User: The target is a heavy-metal-associated domain-containing protein from Bacillaceae.

Target sequence: MTEELTLYIKEAVDRSSIQNLESLLLKLNGVERALVDTQDGEVKITYDTNRISSTDVEETIRQNGFYLS

Starting minibinder: GLKIYRNYAPSGRIRIAIEFIGKSEEEIARNAPYVKEGGGEPDIYVRDPEKAEKLLKELEEARDKLKNVPEEEIFKSEEFKRFFEIVKEIVALQ

Here is the predicted structure of the unmutated complex.
């Protein structure tokens, strides 16, 4: 089942940070895409709940040095 | 309000998505036909990332002016007409 996770990531405000975040997330089995609003760092992540949990997505982001608000 | 989302597809193209908060699919289709298709948030893939970045900056500035427009007046405002002209320019880059 495909669901959407909404996170706020302080660093998601420029192209290089967004590309790094996308590269990180798309390596995860079950993450389909991430969309970023650079005005406030809102990140919408589309993922398959049968393959990965929202908690695993969040932990991966934190382990790679991003700050979750 | 309005949210503008982006990502940088593996091909190097920019994907752009626009979301109208608190508006129905019918209102969006009537007033912003290039933005929504098929009942979901449409994705716009643009071939020229440098031009797309410039237009995205202009789009964000136009969106900021809409923050001062009452929600019930958005689609008939001059601020929205400007915003939507920029959307059409972005769509033309596909």
């Amino acid at each position: 089942m495909t669901e959407e996770l909404t996170l706020y990531i302080k660093e998601a405000v420029d192209r290089s940070s967004i590309q790094n975040l996308e590269s990180l997330l798309l390596k995860l089995n079950g993450v389909e895409r991430a969309l970023v609003d650079t005005q406030d760092g809102e990140v919408k992540i589309t993922y398959d709940t049968n393959r990965i949990s929202s908690t695993d997505v969040e932990e991966t982001i934190r382990q790679n040095g991003f700050y979750l608000s | 309000g309005l949210k503008i989302y982006r990502n940088y597809a593996p091909s190097g193209r920019i994907r752009i998505a626009i979301e109208f908060i608190g508006k129905s699919e019918e209102e969006i289709a009537r007033n912003a036909p290039y933005v929504k298709e098929g009942g979901g948030e449409p994705d716009i893939y643009v071939r020229d990332p440098e031009k797309a970045e410039k237009l995205l900056k202009e789009l964000e500035e136009a969106r900021d002016k809409l923050k001062n427009v009452p929600e019930e007046e958005i689609f008939k405002s001059e601020e929205f007409k400007r915003f939507f002209e920029i959307v059409k320019e972005i769509v033309a880059l596909q």

Nothing here is measured: every structure and every effect on binding is a model's prediction.

The first design swaps R63H in the binder. Would you tag it better, worse or a tie?

Advisor: Far worse, by prediction. R63, on the binder's second helix, forms a salt bridge with the target's D37 and both hydrogen bonds to and rests against its Q39. With histidine, the model finds no reliable way to dock the binder. Histidine is shorter and mostly uncharged, so it probably cannot replace those links. The starting sequence remains the baseline.

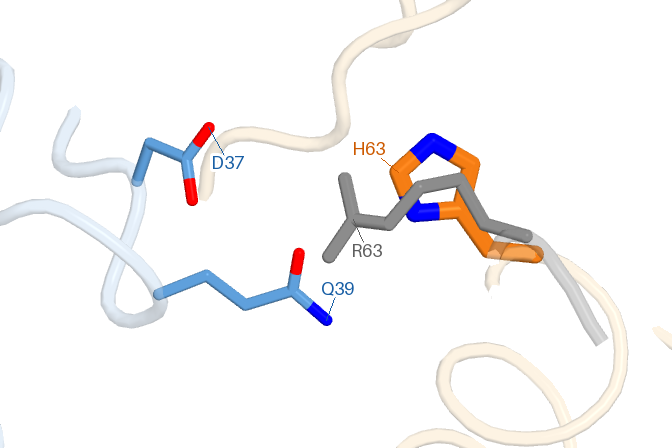
R63H is shown with the old side chain in gray, the new one in orange, and target residues D37 and Q39 in blue. Only one of the repeated predictions is pictured each time, with dashes for its possible hydrogen bonds; some don't hold up in repeat predictions, and the text doesn't count them.

User: Does R6S make the binder less effective in the model?

Advisor: Yes, predicted binding is much weaker. R6, on the binder's first strand, lies against the target's I18 and T38 and pairs backbone to backbone with its V36. Serine could keep a backbone bond, yet the complex becomes uncertain, which suggests that the long side chain matters.

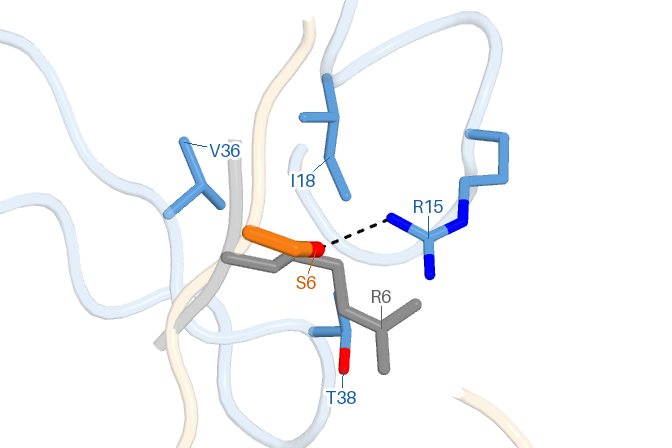
R6S is shown with target residues R15, I18, V36 and T38.

User: Is a design with Y5D, R6Y and A17E expected to lose affinity?

Advisor: Yes, a large loss is predicted, with no dependable placement. The binder's Y5 spreads across the target's L35, V36, D37, E42 and K44, hydrogen bonding to E42. Aspartate would remove that ring and put negative charge beside two acids. However, the binder also loses R6, and its A17, which grazes L35, turns acidic, so no single swap can be blamed.

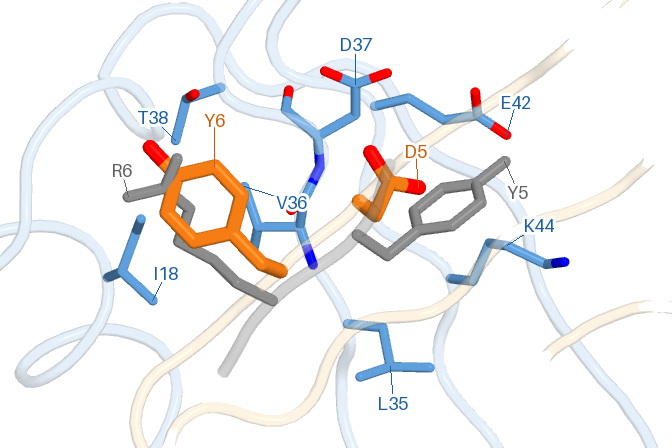
Y5D and R6Y are overlaid on the baseline pose near target residues I18, L35, D37 and E42.

User: What happens to binding with I4A, R6I and R63Y?

Advisor: It is predicted to drop sharply. The binder's I4 only brushes the target's V36 and D37, but the two arginines supply packing against I18 and T38 and a salt bridge to D37. Their removal may be why no clear complex emerges, though the swaps are not separated.

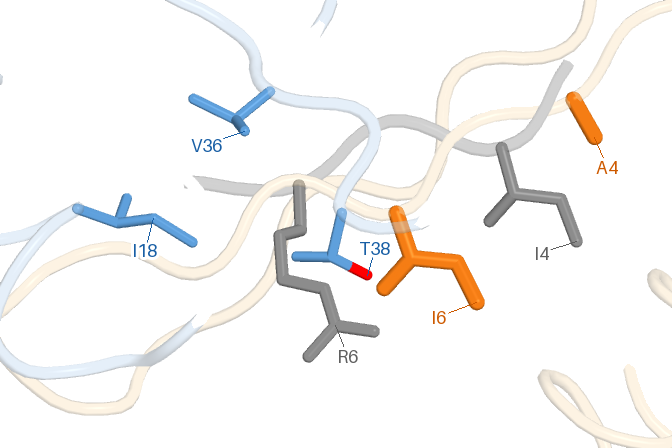
R6I and I4A are overlaid on the baseline pose with target residues I18, V36 and T38.

User: Is D43F better, worse or a tie?

Advisor: Better, in the prediction. The binder's loop residue D43 has a salt bridge with the target's R33, while phenylalanine packs against both R33 and L35. Covering that leucine and the arginine's hydrocarbon stem is plausibly worth more than the charge pair. Elsewhere, the binder's I4 gains a backbone hydrogen bond to the target's D37, and R6 a hydrogen bond to T38, although the binder's E60 now sits near the like-charged D37. This design becomes the baseline.

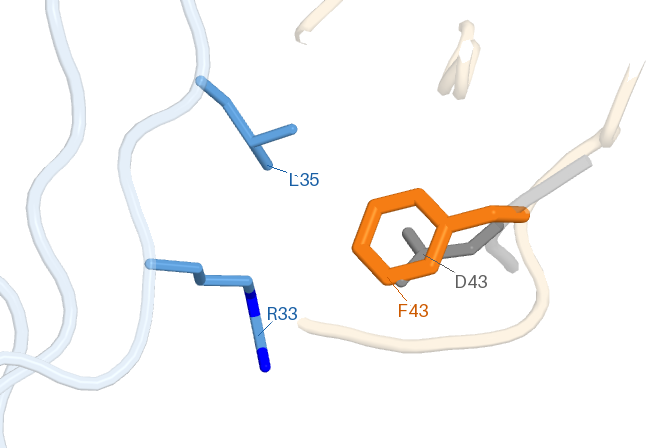
D43F is shown beside target residues R33 and L35.

User: Does E53S leave the modelled binder less effective?

Advisor: Yes, it is predicted to be far less effective. E53, on the binder's second helix, forms a salt bridge with the target's R15. Serine has neither the charge nor the reach for that, which may explain why the docking becomes unreliable.

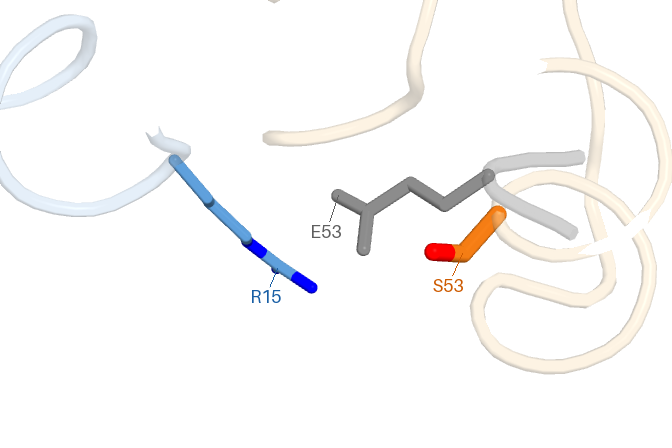
E53S is overlaid on the baseline pose beside the target's R15.

User: Does the binder's own R15A swap cost predicted affinity?

Advisor: Yes, the computed loss is large. This second-strand arginine only skims the target's R33, and alanine makes no lasting contact, so the local change explains little. Farther away, the binder loses its I4 and R6 hydrogen bonds to the target's D37 and T38, and R63's salt bridge to D37. The arginine may support the fit indirectly.

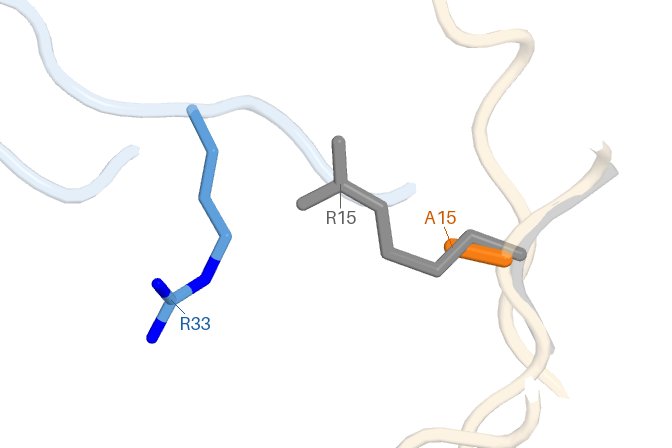
The binder's R15A is shown with the target's R33.

User: What does R6Y alone do to binding?

Advisor: Predicted binding falls steeply, and the binder has no settled position. Its R6 packs against the target's I18 and T38 and, in this baseline, also hydrogen bonds to T38. Since small serine and bulky tyrosine both fare badly, the site seems to suit arginine's flexible stem and polar tip.

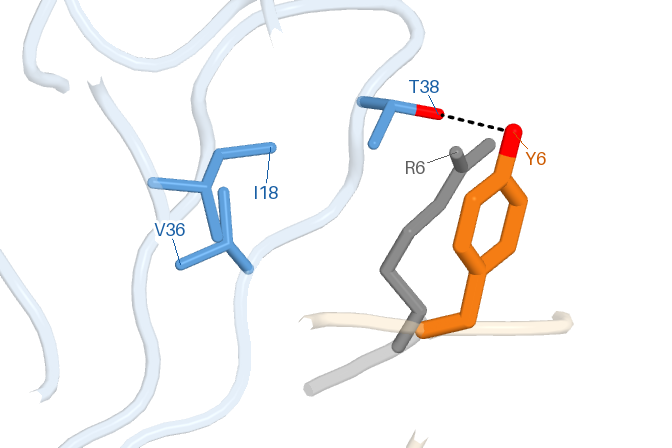
R6Y is shown with target residues I18, V36 and T38.

User: How would you tag Y5Q: better, worse or a tie?

Advisor: Much worse, with no trustworthy complex predicted. Glutamine could in principle replace tyrosine's hydrogen bond to the target's E42, but it lacks the broad ring that covers L35, V36, D37 and K44. That packing is probably a large part of what Y5 contributes.

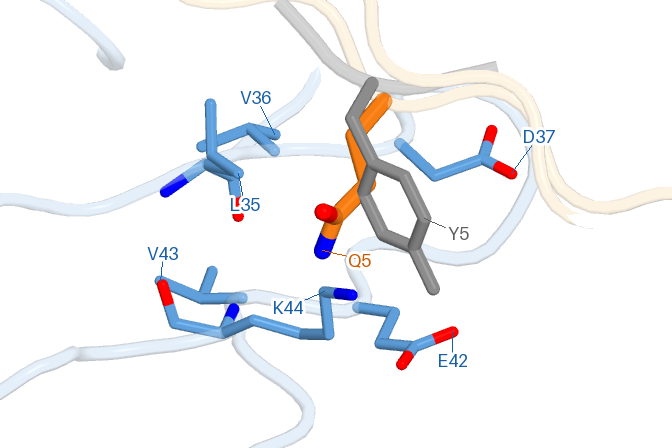
Y5Q is overlaid on the baseline pose among target residues L35, V36, D37, E42 and K44.

User: Do Y5K, N7A and R63K together make the binder less effective?

Advisor: Yes, far less by prediction, and its placement is unresolved. Besides losing the Y5 ring, the binder loses N7, which touches the target's E22 and L35 and hydrogen bonds to the backbone of A34. Both lysines would match nearby target acids in charge, but that apparently does not suffice in this combination.

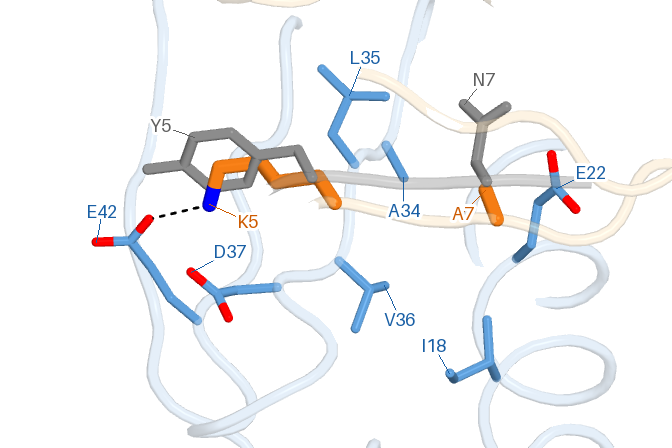
Y5K and N7A are shown with target residues including E22, A34, L35 and E42.

User: Is affinity expected to fall with Y5E, N7L and P49D?

Advisor: Yes, it is expected to fall a long way, with no convincing docking. Glutamate at binder position 5 would face the target's acidic D37 and E42, and leucine cannot make N7's side-chain hydrogen bond. The binder's P49 rests on the target's R15, where an aspartate might pair, but any benefit is hidden among the other swaps.

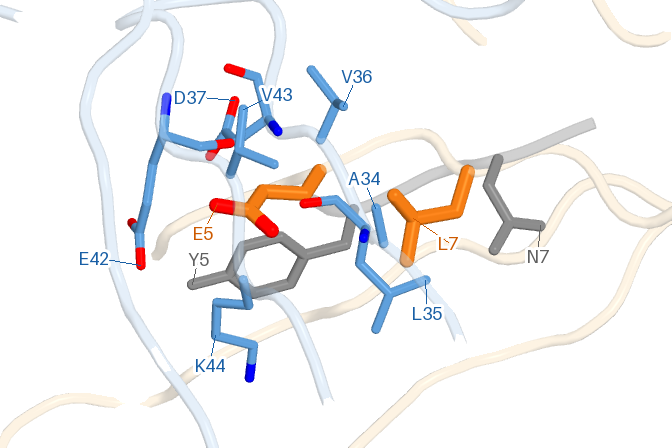
Y5E and N7L are overlaid on the baseline pose near target residues A34, L35, D37 and E42.

User: What happens to binding when the binder takes R15F, E19D and G39E?

Advisor: It likely goes far down, as the model cannot place this design reliably. The binder's E19 forms a salt bridge with the target's K44, which the shorter aspartate may struggle to reach. Its R15 and G39 only graze the target's R33 and K44, respectively. R15A already suggests that position 15 is sensitive, so there are several possible causes.

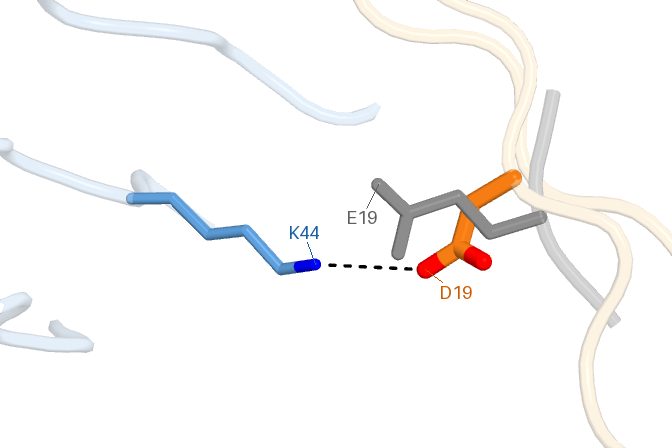
E19D is shown beside the target's K44.

User: Better, worse or a tie for A9K, I21R and P49I?

Advisor: Better, according to the model. The binder's I21, on the second strand, has no stable target contact, whereas arginine reaches the target's E42 for a salt bridge, despite the positive K44 nearby. I49 lies against the target's R15 as proline does, and position 9 has no steady contact either way. The hydrogen bond to the target's E22 shifts from the binder's Y8 backbone to N7, and R6 loses its bond to T38. The new salt bridge is a plausible cause, but no swap is isolated. All three join D43F in the baseline.

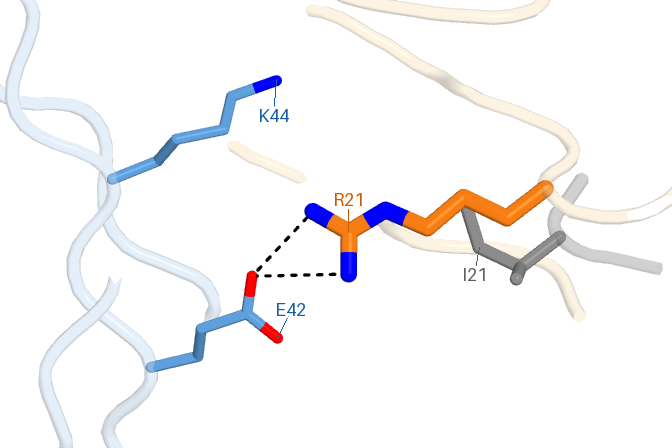
I21R is shown with target residues E42 and K44.

User: Do K3E, R63D and D64E render the binder less effective?

Advisor: Yes, predicted binding is far poorer, with no clear bound arrangement. The binder's K3 forms salt bridges with the target's D37, D40 and E42, and R63 also pairs with D37. Reversing both charges probably turns attraction into repulsion. Lengthening the binder's D64 might also disturb its hydrogen bond to the target's Q39.

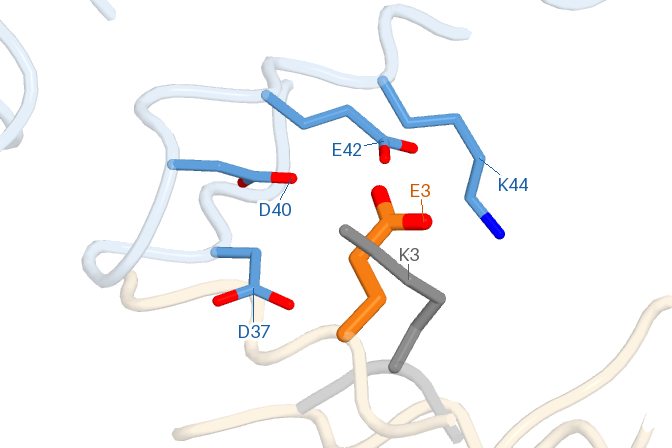
K3E is overlaid on the baseline pose with target residues D37, D40, E42 and K44.

User: Does the R63T design lose predicted affinity?

Advisor: Yes, a great deal, and the modelled complex is doubtful. Threonine is neutral and probably too short to span the target's D37 and Q39 as arginine does. Together with R63H, this points to a need for reach and positive charge here.

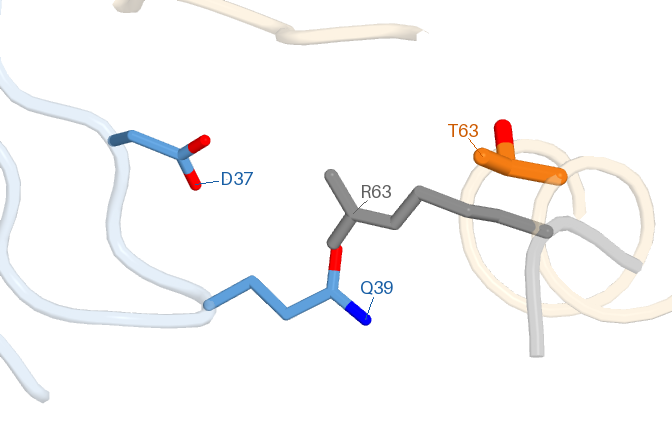
R63T is shown with target residues D37 and Q39.

User: What becomes of binding with Y8Q?

Advisor: It is expected to weaken greatly. The binder's Y8, on the first strand, leans against the target's helical residues R15, I18 and Q19. With glutamine, no firm docking is found, presumably because it offers too little flat, nonpolar surface for that patch.

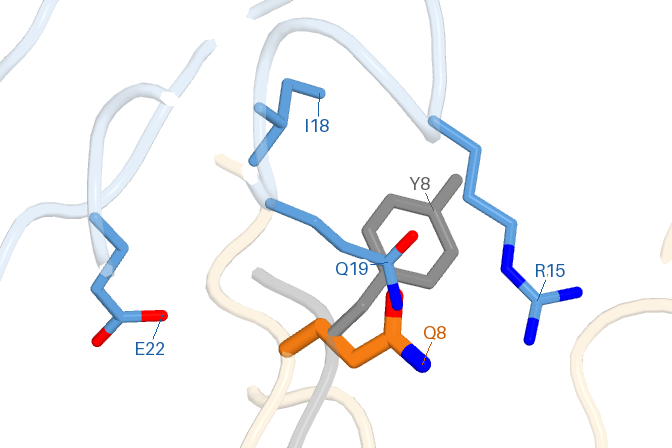
Y8Q is overlaid on the baseline pose with target residues R15, I18, Q19 and E22.

User: Which tag fits E60Q: better, worse or a tie?

Advisor: Worse, by a wide predicted margin. Glutamine on the binder's second helix keeps the hydrogen bond to the target's T38 and removes a like charge near D37. The binder's R6 also regains its bond to T38, and its R15 settles against the target's R33. These changes look helpful, so the contacts do not explain the result.

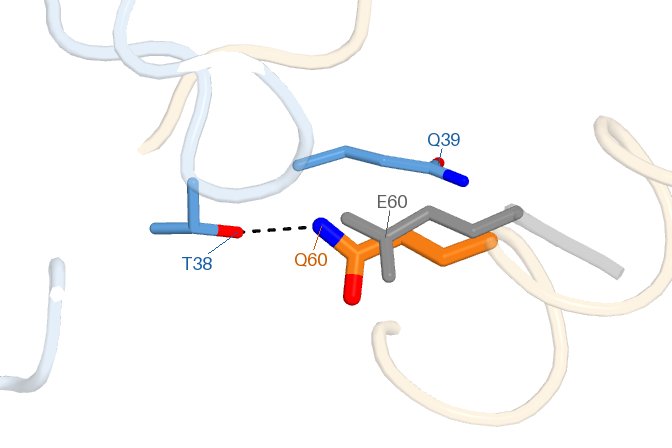
E60Q is shown with target residues T38 and Q39.

User: Is the binder less effective with I4R, G38E and I49Y?

Advisor: Yes, the model predicts much weaker binding and no definite placement. The binder's I4 makes a backbone hydrogen bond with the target's D37, while its G38 brushes the target's K44 and its I49 rests on the target's R15. Larger side chains might crowd the fit, or losing glycine might strain the loop, but the cause is unresolved.

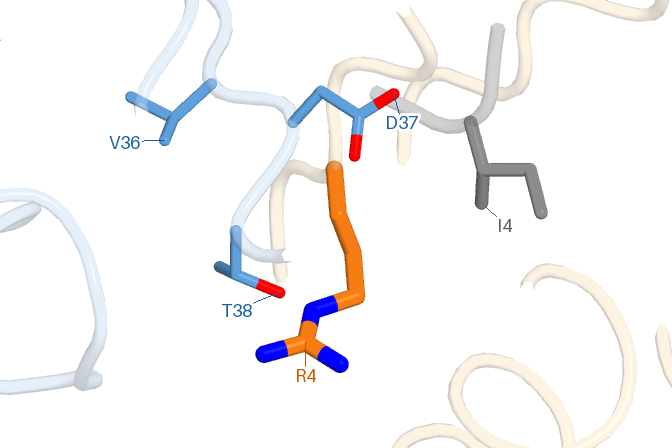
I4R is overlaid on the baseline pose with target residues V36, D37 and T38.

User: Does a design with E19D, G39S and E60R lose affinity in the model?

Advisor: Yes, predicted affinity drops heavily and the docking is uncertain. The swaps shorten the binder's acid that pairs with the target's K44, replace a loop glycine lightly touching the target's E4 and K44, and change the partner of its T38. Arginine looks suited to nearby D37, yet E60Q also hints that removing this glutamate is costly. Each swap's share is unknown.

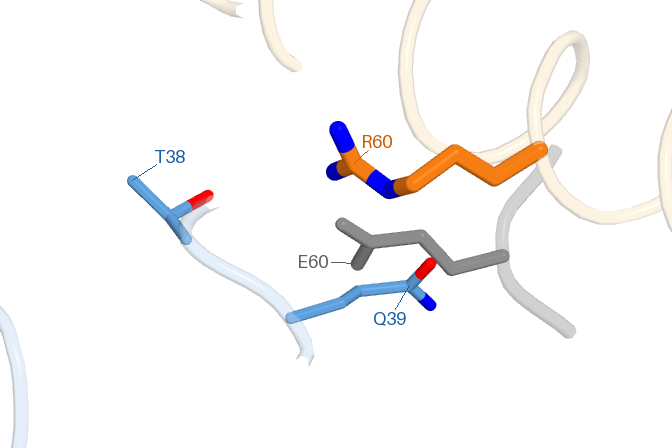
E60R is shown with target residues T38 and Q39.

User: Which design is best overall, and what does this target want from a binder?

Advisor: The best carries A9K, I21R, D43F and P49I, and is predicted to bind far better than the start, with a confidently modelled interface.

Final sequence: GLKIYRNYKPSGRIRIAIEFRGKSEEEIARNAPYVKEGGGEPFIYVRDIEKAEKLLKELEEARDKLKNVPEEEIFKSEEFKRFFEIVKEIVALQ

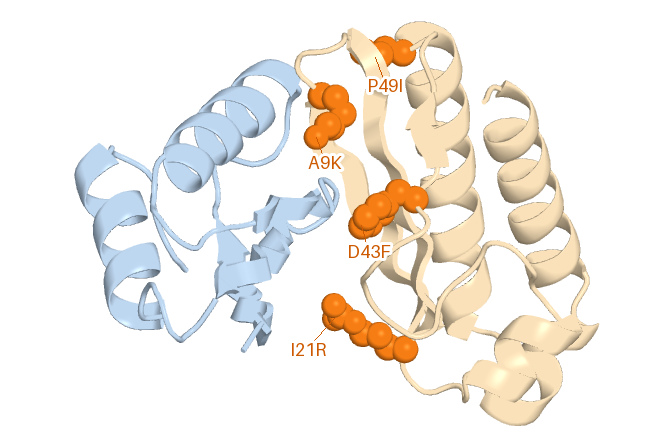
The whole final complex shows the target in pale blue and the binder in pale orange, with side chains that differ from the start as orange spheres.

The predictions favor a binder whose first strand pairs with the target's backbone at V36 and carries large side chains: Y5 over the target's sheet, R6 against I18 and T38, and Y8 against the helix. They also favor a long, positive R63 facing the target's D37 and Q39, and an acidic E53 facing its R15. The binder's own R15 and E60 are worth keeping, although their direct contacts do not show why. At binder position 43, an aromatic ring over the target's R33 and L35 is preferred to aspartate's salt bridge.

Support for other binder positions comes only from combined swaps: positive K3 and R21 toward the target's acidic patch of D37, D40 and E42, polar N7 by its A34 and E22, acidic E19 by its K44, and nonpolar I49 on its R15. The predictions argue against trading either interface tyrosine for a smaller polar residue or replacing R6 or R63, and, less directly, against putting new acids opposite that acidic patch.